The binder covered a patch on an archaeal dCTP deaminase made mostly of strands and loops, with a short stretch of helix at one side. This surface mixed aromatic and aliphatic side chains with exposed backbone and a few charged groups. The binder, a 65-residue helical miniprotein, lay across it using its first two helices and the loop between them.

Target sequence: MLDSLRTGEIKLEPSDLSSCLNPAGYDLRCSKTVVLKPKQYELVATLETVELGLNVAAFLHIRSSLAREGVIGSFAVVDPGFRGQLTLNIHNVSEKEITLKEGERIVQIVFHSLGSAAKKGYNGSYQNSKGIVSSRRNKQ

Starting binder: FSEEMFEIFMEQLRATMEAMKKYGFGKEQREEVLEIYLEQFDALFGPDEEARQEVIDEAKEFFNN

Backbone model:
Amino acid sequence: MLDSLRTGEIKLEPSDLSSCLNPAGYDLRCSKTVVLKPKQYELVATLETVELGLNVAAFLHIRSSLAREGVIGSFAVVDPGFRGQLTLNIHNVSEKEITLKEGERIVQIVFHSLGSAAKKGYNGSYQNSKGIVSSRRNKQ
Amino acid sequence: FSEEMFEIFMEQLRATMEAMKKYGFGKEQREEVLEIYLEQFDALFGPDEEARQEVIDEAKEFFNN
């Protein structure tokens, strides 16, 4: 992962490598405080803008400490060539109110090198996303 | 909440497998990704060999090639 950051294949801004970097990936942080009532679904944006080159894809994994509290999500792939903040689908499946604080590490992003670079990078509806971005499934 | 979490876990796995197919992940890469999911399974759900095998079996069937 450090080599990819140095070569520019992966960019994270703002980054905090001392706090968020781990052997398997990087812990992305919550951009704003969100209160999840019991059984509540919310969209949460990452603090970080993530930029991937054409030879990298990434997957997201809820942090195990949050999952043990009953917080989980169904996360989209981060496509090669994507640039933007990520919007996360977060569920509180517990019977307790749970707060995700601004700056709290919430999901691990794990990067995977592709054997061949994608011929076209991501140029979909969510490119250059900032903040929480609602569904755009009807965009051409 | 274990069953709801398992359903969401499986939804994420299926979406990941679709992406791996889309980007041409080879067998070794797919197994590496699956291993990450199995580690998460063990951390979240503990020792449940039947459900764990269900995760493995679904991934194998998805990539039946």

All structures and binding outcomes here were computer predictions, not measurements. Each candidate was built from the best design so far, called the baseline, and compared with it. Changed positions always belong to the binder.

## Candidate 1: position 32

The first change was E to N at position 32, in the second helix, where the glutamate had no steady target contact. Predicted affinity was far lower, so the starting design remained the baseline. The asparagine made no steady contact either, and small shifts elsewhere did not explain the drop.

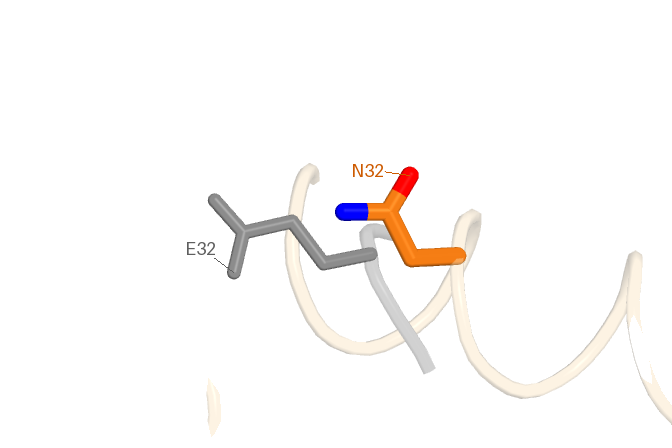
E to N at position 32, with no target residue near enough to draw; close-ups show old side chains in gray, new ones in orange and target residues in blue. These views use one predicted model apiece and draw its polar contacts as dashes; the text counts only contacts that most of the models share.

## Candidate 2: positions 16 and 37

This candidate combined T to Y at position 16, in the first helix, with Y to H at position 37, in the second. The threonine had rested on target F59 and the tyrosine on target H61. It ranked higher and became the baseline.

The new Y16 lay against target F59, H61, A76 and V77 and hydrogen-bonded to the backbone of L60 and A76, while H37 only grazed H61. A broad ring with a polar tip plausibly suited this mix of side chains and backbone, although neither change was tested alone.

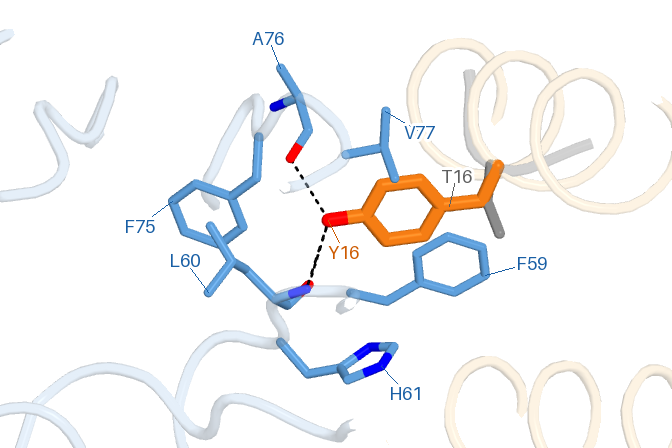
T to Y at position 16, among target F59, L60, H61, A76 and V77.

## Candidate 3: position 20

In the first helix, a methionine that leaned on target F59 was replaced, M to K at position 20. The candidate came out far behind in the prediction, with no reliable bound structure. Lysine is similarly long and flexible, but its charge was probably costly to bury against the ring.

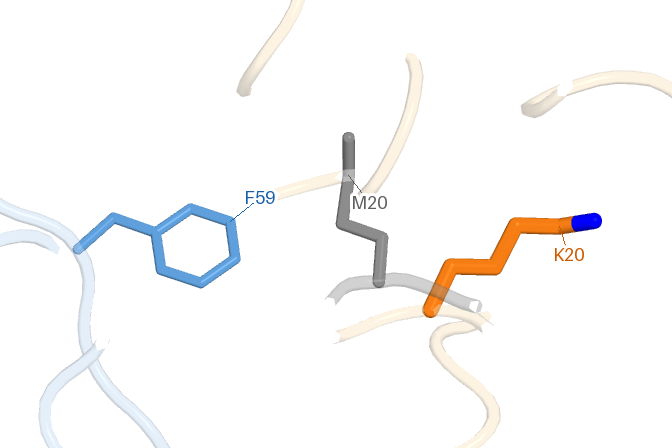
M to K at position 20, beside target F59.

## Candidate 4: positions 16, 23, 29 and 43

The changes were Y to E at position 16, Y to H at 23, Q to L at 29 and A to E at 43. Besides the Y16 contacts, these sites had supplied packing on target A57, P80 and L114 and a hydrogen bond to D79 (Y23), a hydrogen bond to the S113 backbone (Q29), and contact with S64 and A67 (A43).

It ranked far lower and could not be placed with confidence. Altering so many anchors together was the likely cause, with no single change identifiable as the culprit.

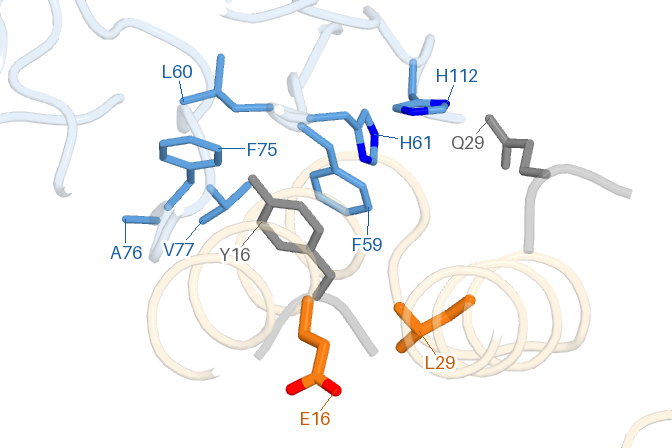
Y to E at position 16 and Q to L at 29, laid onto the baseline's pose near target F59, H61, V77 and H112.

## Candidate 5: position 32

E to N at position 32 was tried on the newer baseline, where the glutamate still lacked a steady partner. Predicted affinity was essentially unchanged, and the change was not kept. The asparagine again found no partner, so the earlier drop did not look like a general need for glutamate.

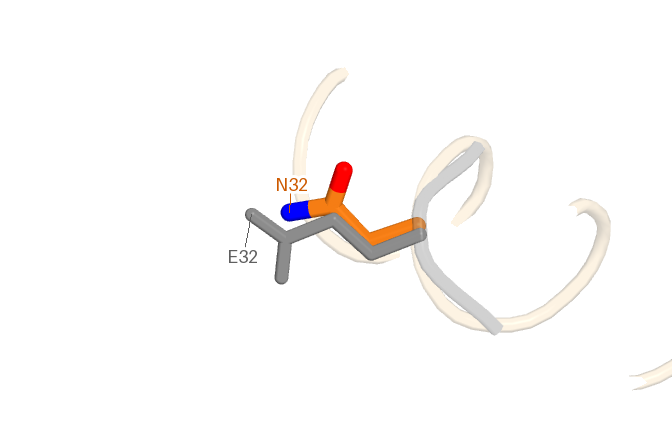
E to N at position 32, with no target residue close enough to show.

## Candidate 6: positions 8, 12, 25 and 36

Here I to L at position 8 came with Q to Y at 12, F to T at 25 and I to M at 36. On the target, I8 had touched I72 and H91, Q12 had touched F75, the loop residue F25 had covered F59 and H112, and I36 had met H61 and V110.

Predicted affinity fell sharply, and no dependable pose emerged. Crowding at 12 or losing the ring at 25 could have been responsible.

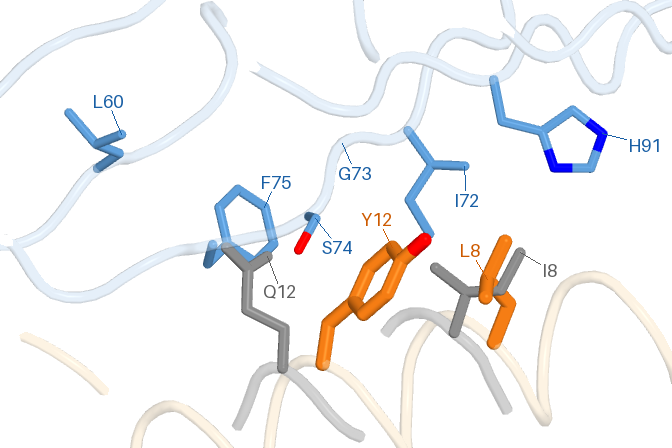
Q to Y at position 12 and I to L at 8, near target I72, F75 and H91.

## Candidate 7: positions 5 and 19

The first helix received M to E at position 5 and A to G at 19. The methionine had contacted target V93, and the alanine target F59 and V77. The pair ranked lower.

E5 kept V93 and formed a salt bridge with target K39, but G19 hardly reached its partners. Glycine removes a methyl group and tends to destabilize helices, which may have outweighed the new charge pair.

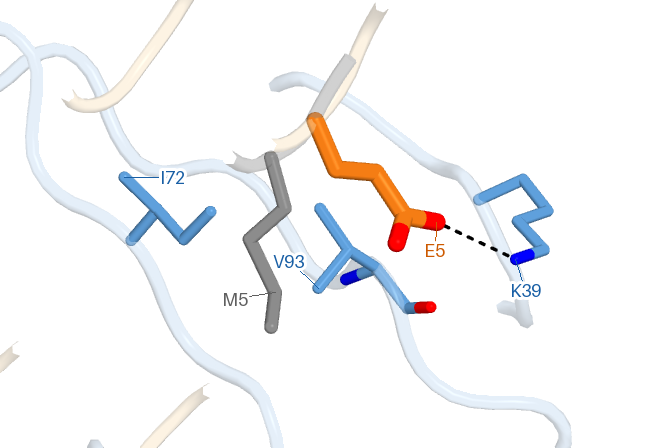
M to E at position 5, with target K39, I72 and V93.

## Candidate 8: position 43

A to D at position 43 replaced a second-helix alanine that sat against S64 and A67 on the target's helix. The candidate came out ahead in the prediction and was carried forward.

The aspartate kept both contacts and added a hydrogen bond to target S64 and a salt bridge with target R68. As the only change, it earned the credit, most likely because its carboxylate complemented a nearby hydroxyl and positive charge.

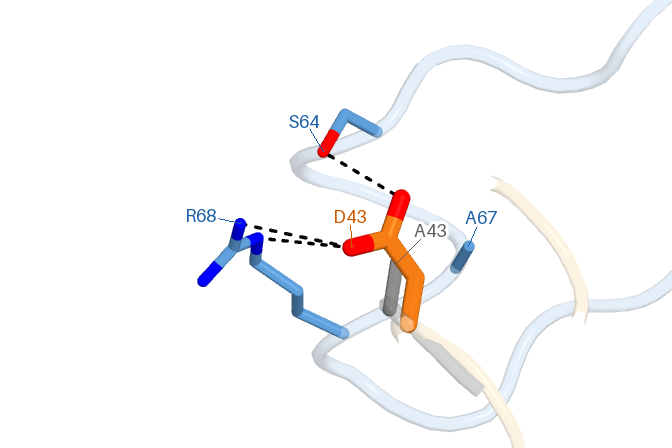
A to D at position 43, facing target S64, A67 and R68.

## Candidate 9: position 44

Next door, L to R at position 44 replaced a leucine that touched target A67 and I72. Predicted affinity was lower. The arginine preserved both contacts and even hydrogen-bonded to the backbone of target V71. That bond presumably did not repay the cost of bringing a charge into a nonpolar spot.

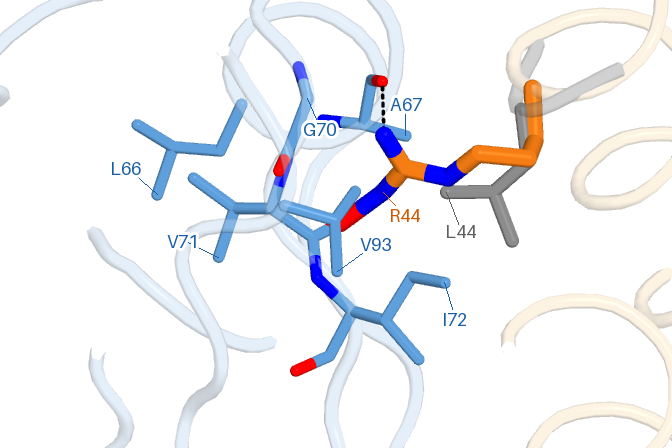
L to R at position 44, near target A67, V71 and I72.

## Candidate 10: positions 5 and 40

M to A at position 5 was paired with Q to L at 40. The old residues had lain against target V93 and H61, respectively. This candidate ranked higher and took over as the baseline.

A5 still reached V93, L40 contacted both target H61 and I62, and binder L44 picked up target G70. Better nonpolar packing along the second helix was a reasonable explanation, though the two changes were not separated.

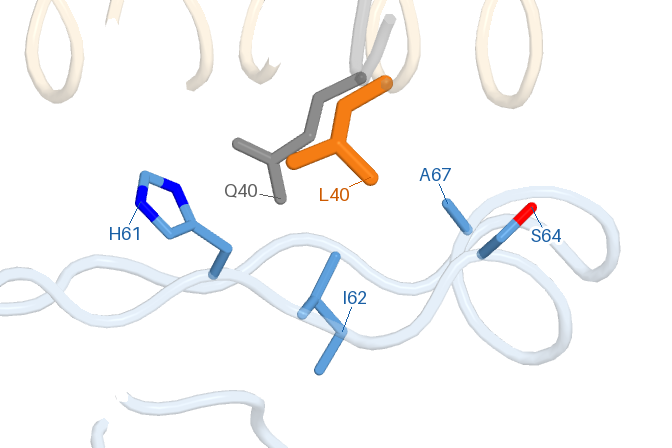
Q to L at position 40, with target H61, I62, S64 and A67.

## Candidate 11: position 12

The change was Q to W at position 12, where the glutamine touched target F75 and hydrogen-bonded to its backbone. It came out behind in the prediction.

Tryptophan spread over target H61, S74 and F75 and bonded to the L60 backbone instead. Meanwhile, binder Y16 lost its contact with H61 and its bond to A76. The bulky ring apparently gained ground at its neighbor's expense.

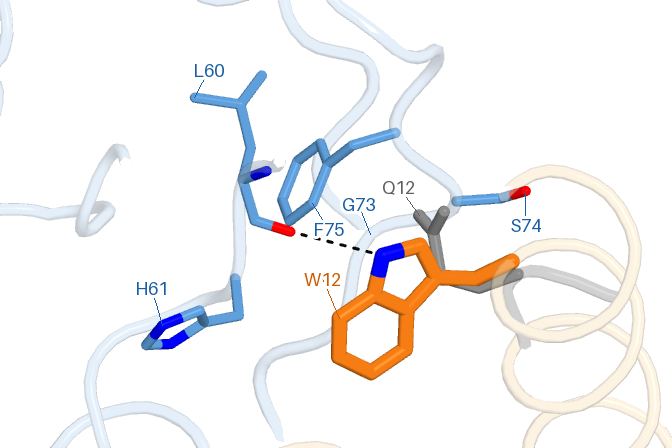
Q to W at position 12, among target L60, H61, S74 and F75.

## Candidate 12: positions 8, 11, 15 and 54

This set comprised I to L at position 8, E to N at 11, A to I at 15 and, in the third helix, E to R at 54. Only I8 had steady target contacts, with I72 and H91. Predicted affinity was higher, and all four changes entered the baseline.

L8 kept the same partners, I15 brushed target F75 and V77, and N11 and R54 had no steady contact. These modest differences offered no clear explanation for the gain.

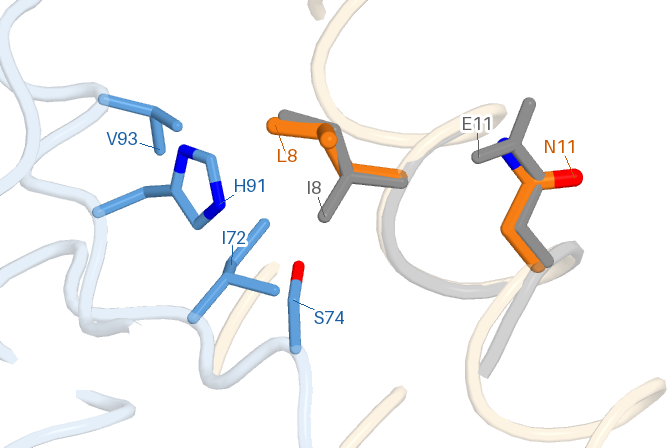
I to L at position 8 and E to N at 11, near target I72, S74, H91 and V93.

## Candidate 13: positions 2, 16, 40 and 49

The changes were S to D at position 2, Y to R at 16, L to E at 40 and E to P at 49. S2 and E49 had no steady partners, Y16 held its central patch, and L40 touched target I62. The candidate ranked lower.

D2 formed a salt bridge with target K39, and R16 and E40 each hydrogen-bonded to target H61. However, position 16 lost A76 and V77, and position 40 lost I62. The added polar contacts seemed a poor trade for that packing.

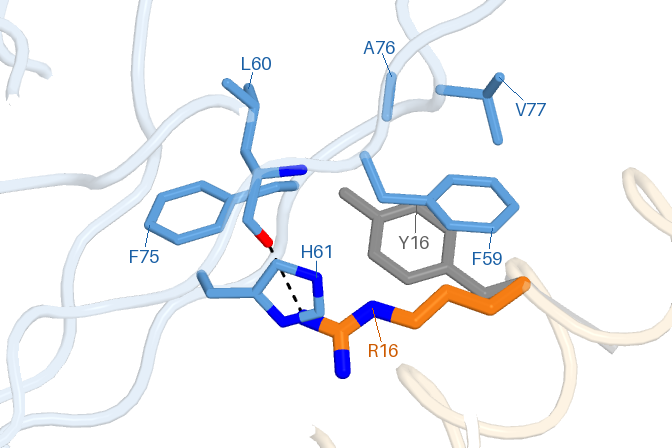
Y to R at position 16, with target F59, L60, H61, A76 and V77.

## Candidate 14: positions 8, 16, 25 and 33

L to I at position 8 accompanied Y to F at 16, F to W at 25 and V to I at 33. L8 had touched target I72 and H91. The other three all met target F59, with Y16 also bonding to the backbone and F25 reaching H112. The prediction put this candidate far behind.

Packing largely survived, and W25 added target L114. But F16, lacking a hydroxyl, made neither backbone hydrogen bond, and binder Q29 lost its bond to target S113. Those losses were plausible causes, though not isolated ones.

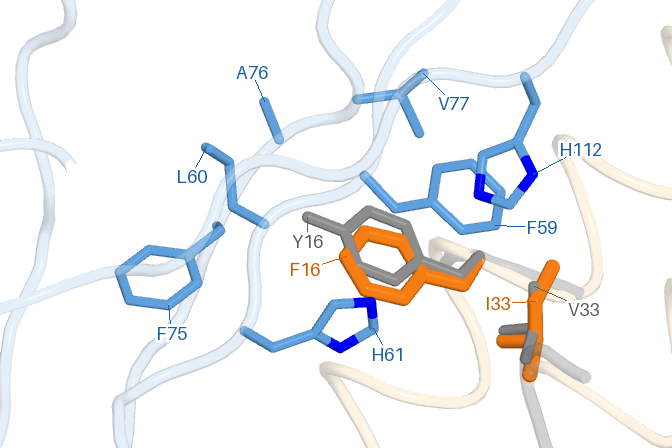
Y to F at position 16 and V to I at 33, near target F59, H61, V77 and H112.

## Candidate 15: position 12

Q to W at position 12 was repeated on the current baseline, whose glutamine still touched and bonded to target F75. It ranked far lower. Tryptophan contacted target H61 and F75 but made no hydrogen bond, while binder Y16 and Q29 lost their bonds to target A76 and S113. Again, the ring appeared to disturb the surrounding fit.

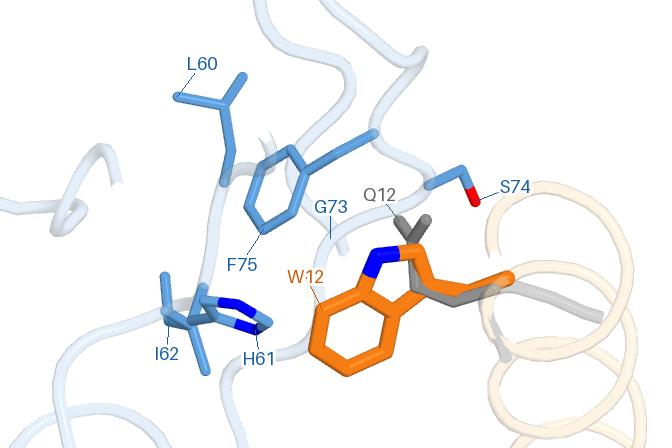
Q to W at position 12, beside target L60, H61 and F75.

## Candidate 16: positions 8 and 20

L to V at position 8 and M to V at 20 altered residues resting on target I72 and H91, and on F59, respectively. Predicted affinity was lower. Both valines kept those partners, but binder A19 lost target V77. Valine is shorter and less comfortable in a helix, so the packing may have loosened.

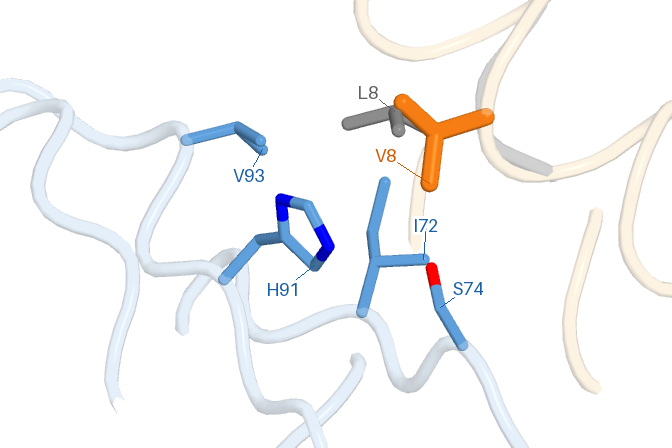
L to V at position 8, near target I72 and H91.

## Candidate 17: position 12

Q to F at position 12 replaced the glutamine bonded to the backbone of target F75. The candidate fell far behind in the prediction, and its placement was uncertain. Phenylalanine's side chain cannot make that bond and, like tryptophan, was probably too bulky here.

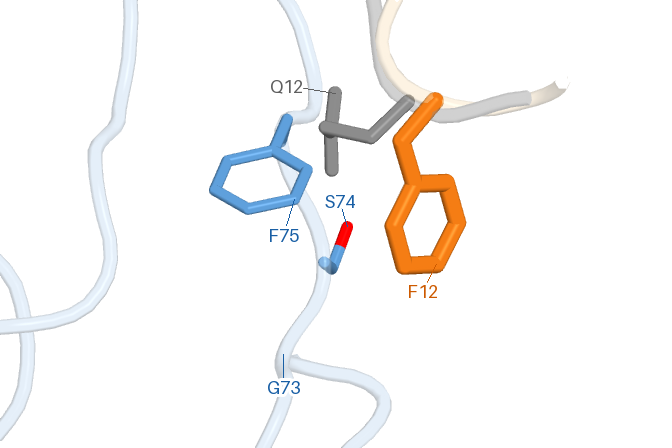
Q to F at position 12, with target G73, S74 and F75.

## Candidate 18: positions 8, 12, 15 and 22

The first helix received L to F at position 8, Q to N at 12, I to N at 15 and K to P at 22. L8 had touched target I72 and H91, Q12 had bonded to F75, I15 had skimmed F75 and V77, and K22 had no steady contact.

It ranked far lower, without a trustworthy pose. Proline could have disrupted the helix, and asparagine may have been too short at 12, but the effects were inseparable.

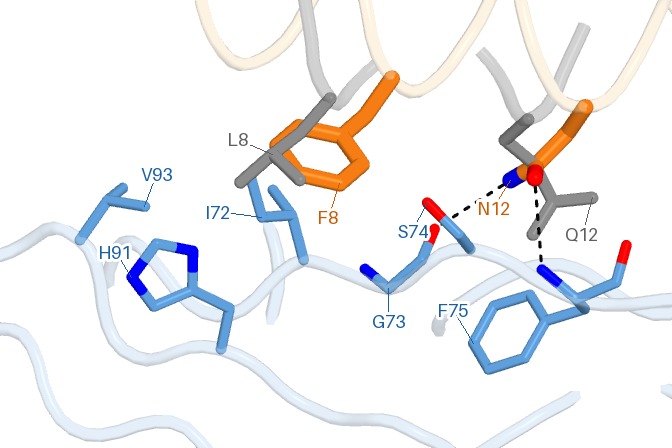
L to F at position 8 and Q to N at 12, near target I72, F75 and H91.

## What the predictions favored

Candidate 12 was the best design, with a confidently modelled interface and far higher predicted affinity than the start. It carried the changes from candidates 2, 8, 10 and 12.

Final binder: FSEEAFELFMNQLRIYMEAMKKYGFGKEQREEVLEIHLELFDDLFGPDEEARQRVIDEAKEFFNN

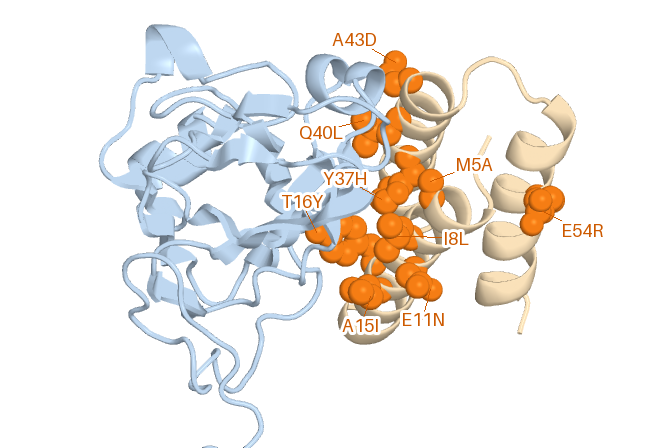
The final complex, with the target in pale blue, the binder in pale orange and side chains differing from the start as orange spheres.

At the center, the predictions favored nonpolar cover for target F59, supplied by binder A19, M20, F25 and V33. Alongside these, binder Y16 combined ring packing with backbone hydrogen bonds, although it was never changed alone. Binder Y23 and Q29 added bonds to target D79 and S113 but were likewise not tested singly.

The best-supported preferences were a slender, hydrogen-bonding glutamine at position 12, facing target F75, and an aspartate at 43, facing target S64 and R68. Leucines at 8, 40 and 44 suited the surface around target I62, A67 and I72, and alanine sufficed at 5.

The predictions disfavored aromatic rings at 12, positive charges at 20 and 44, and combinations that put glycine or proline into the first helix. Overall, they favored close nonpolar packing with a few well-matched polar groups, and extra hydrogen bonds or salt bridges did not help when that packing was given up.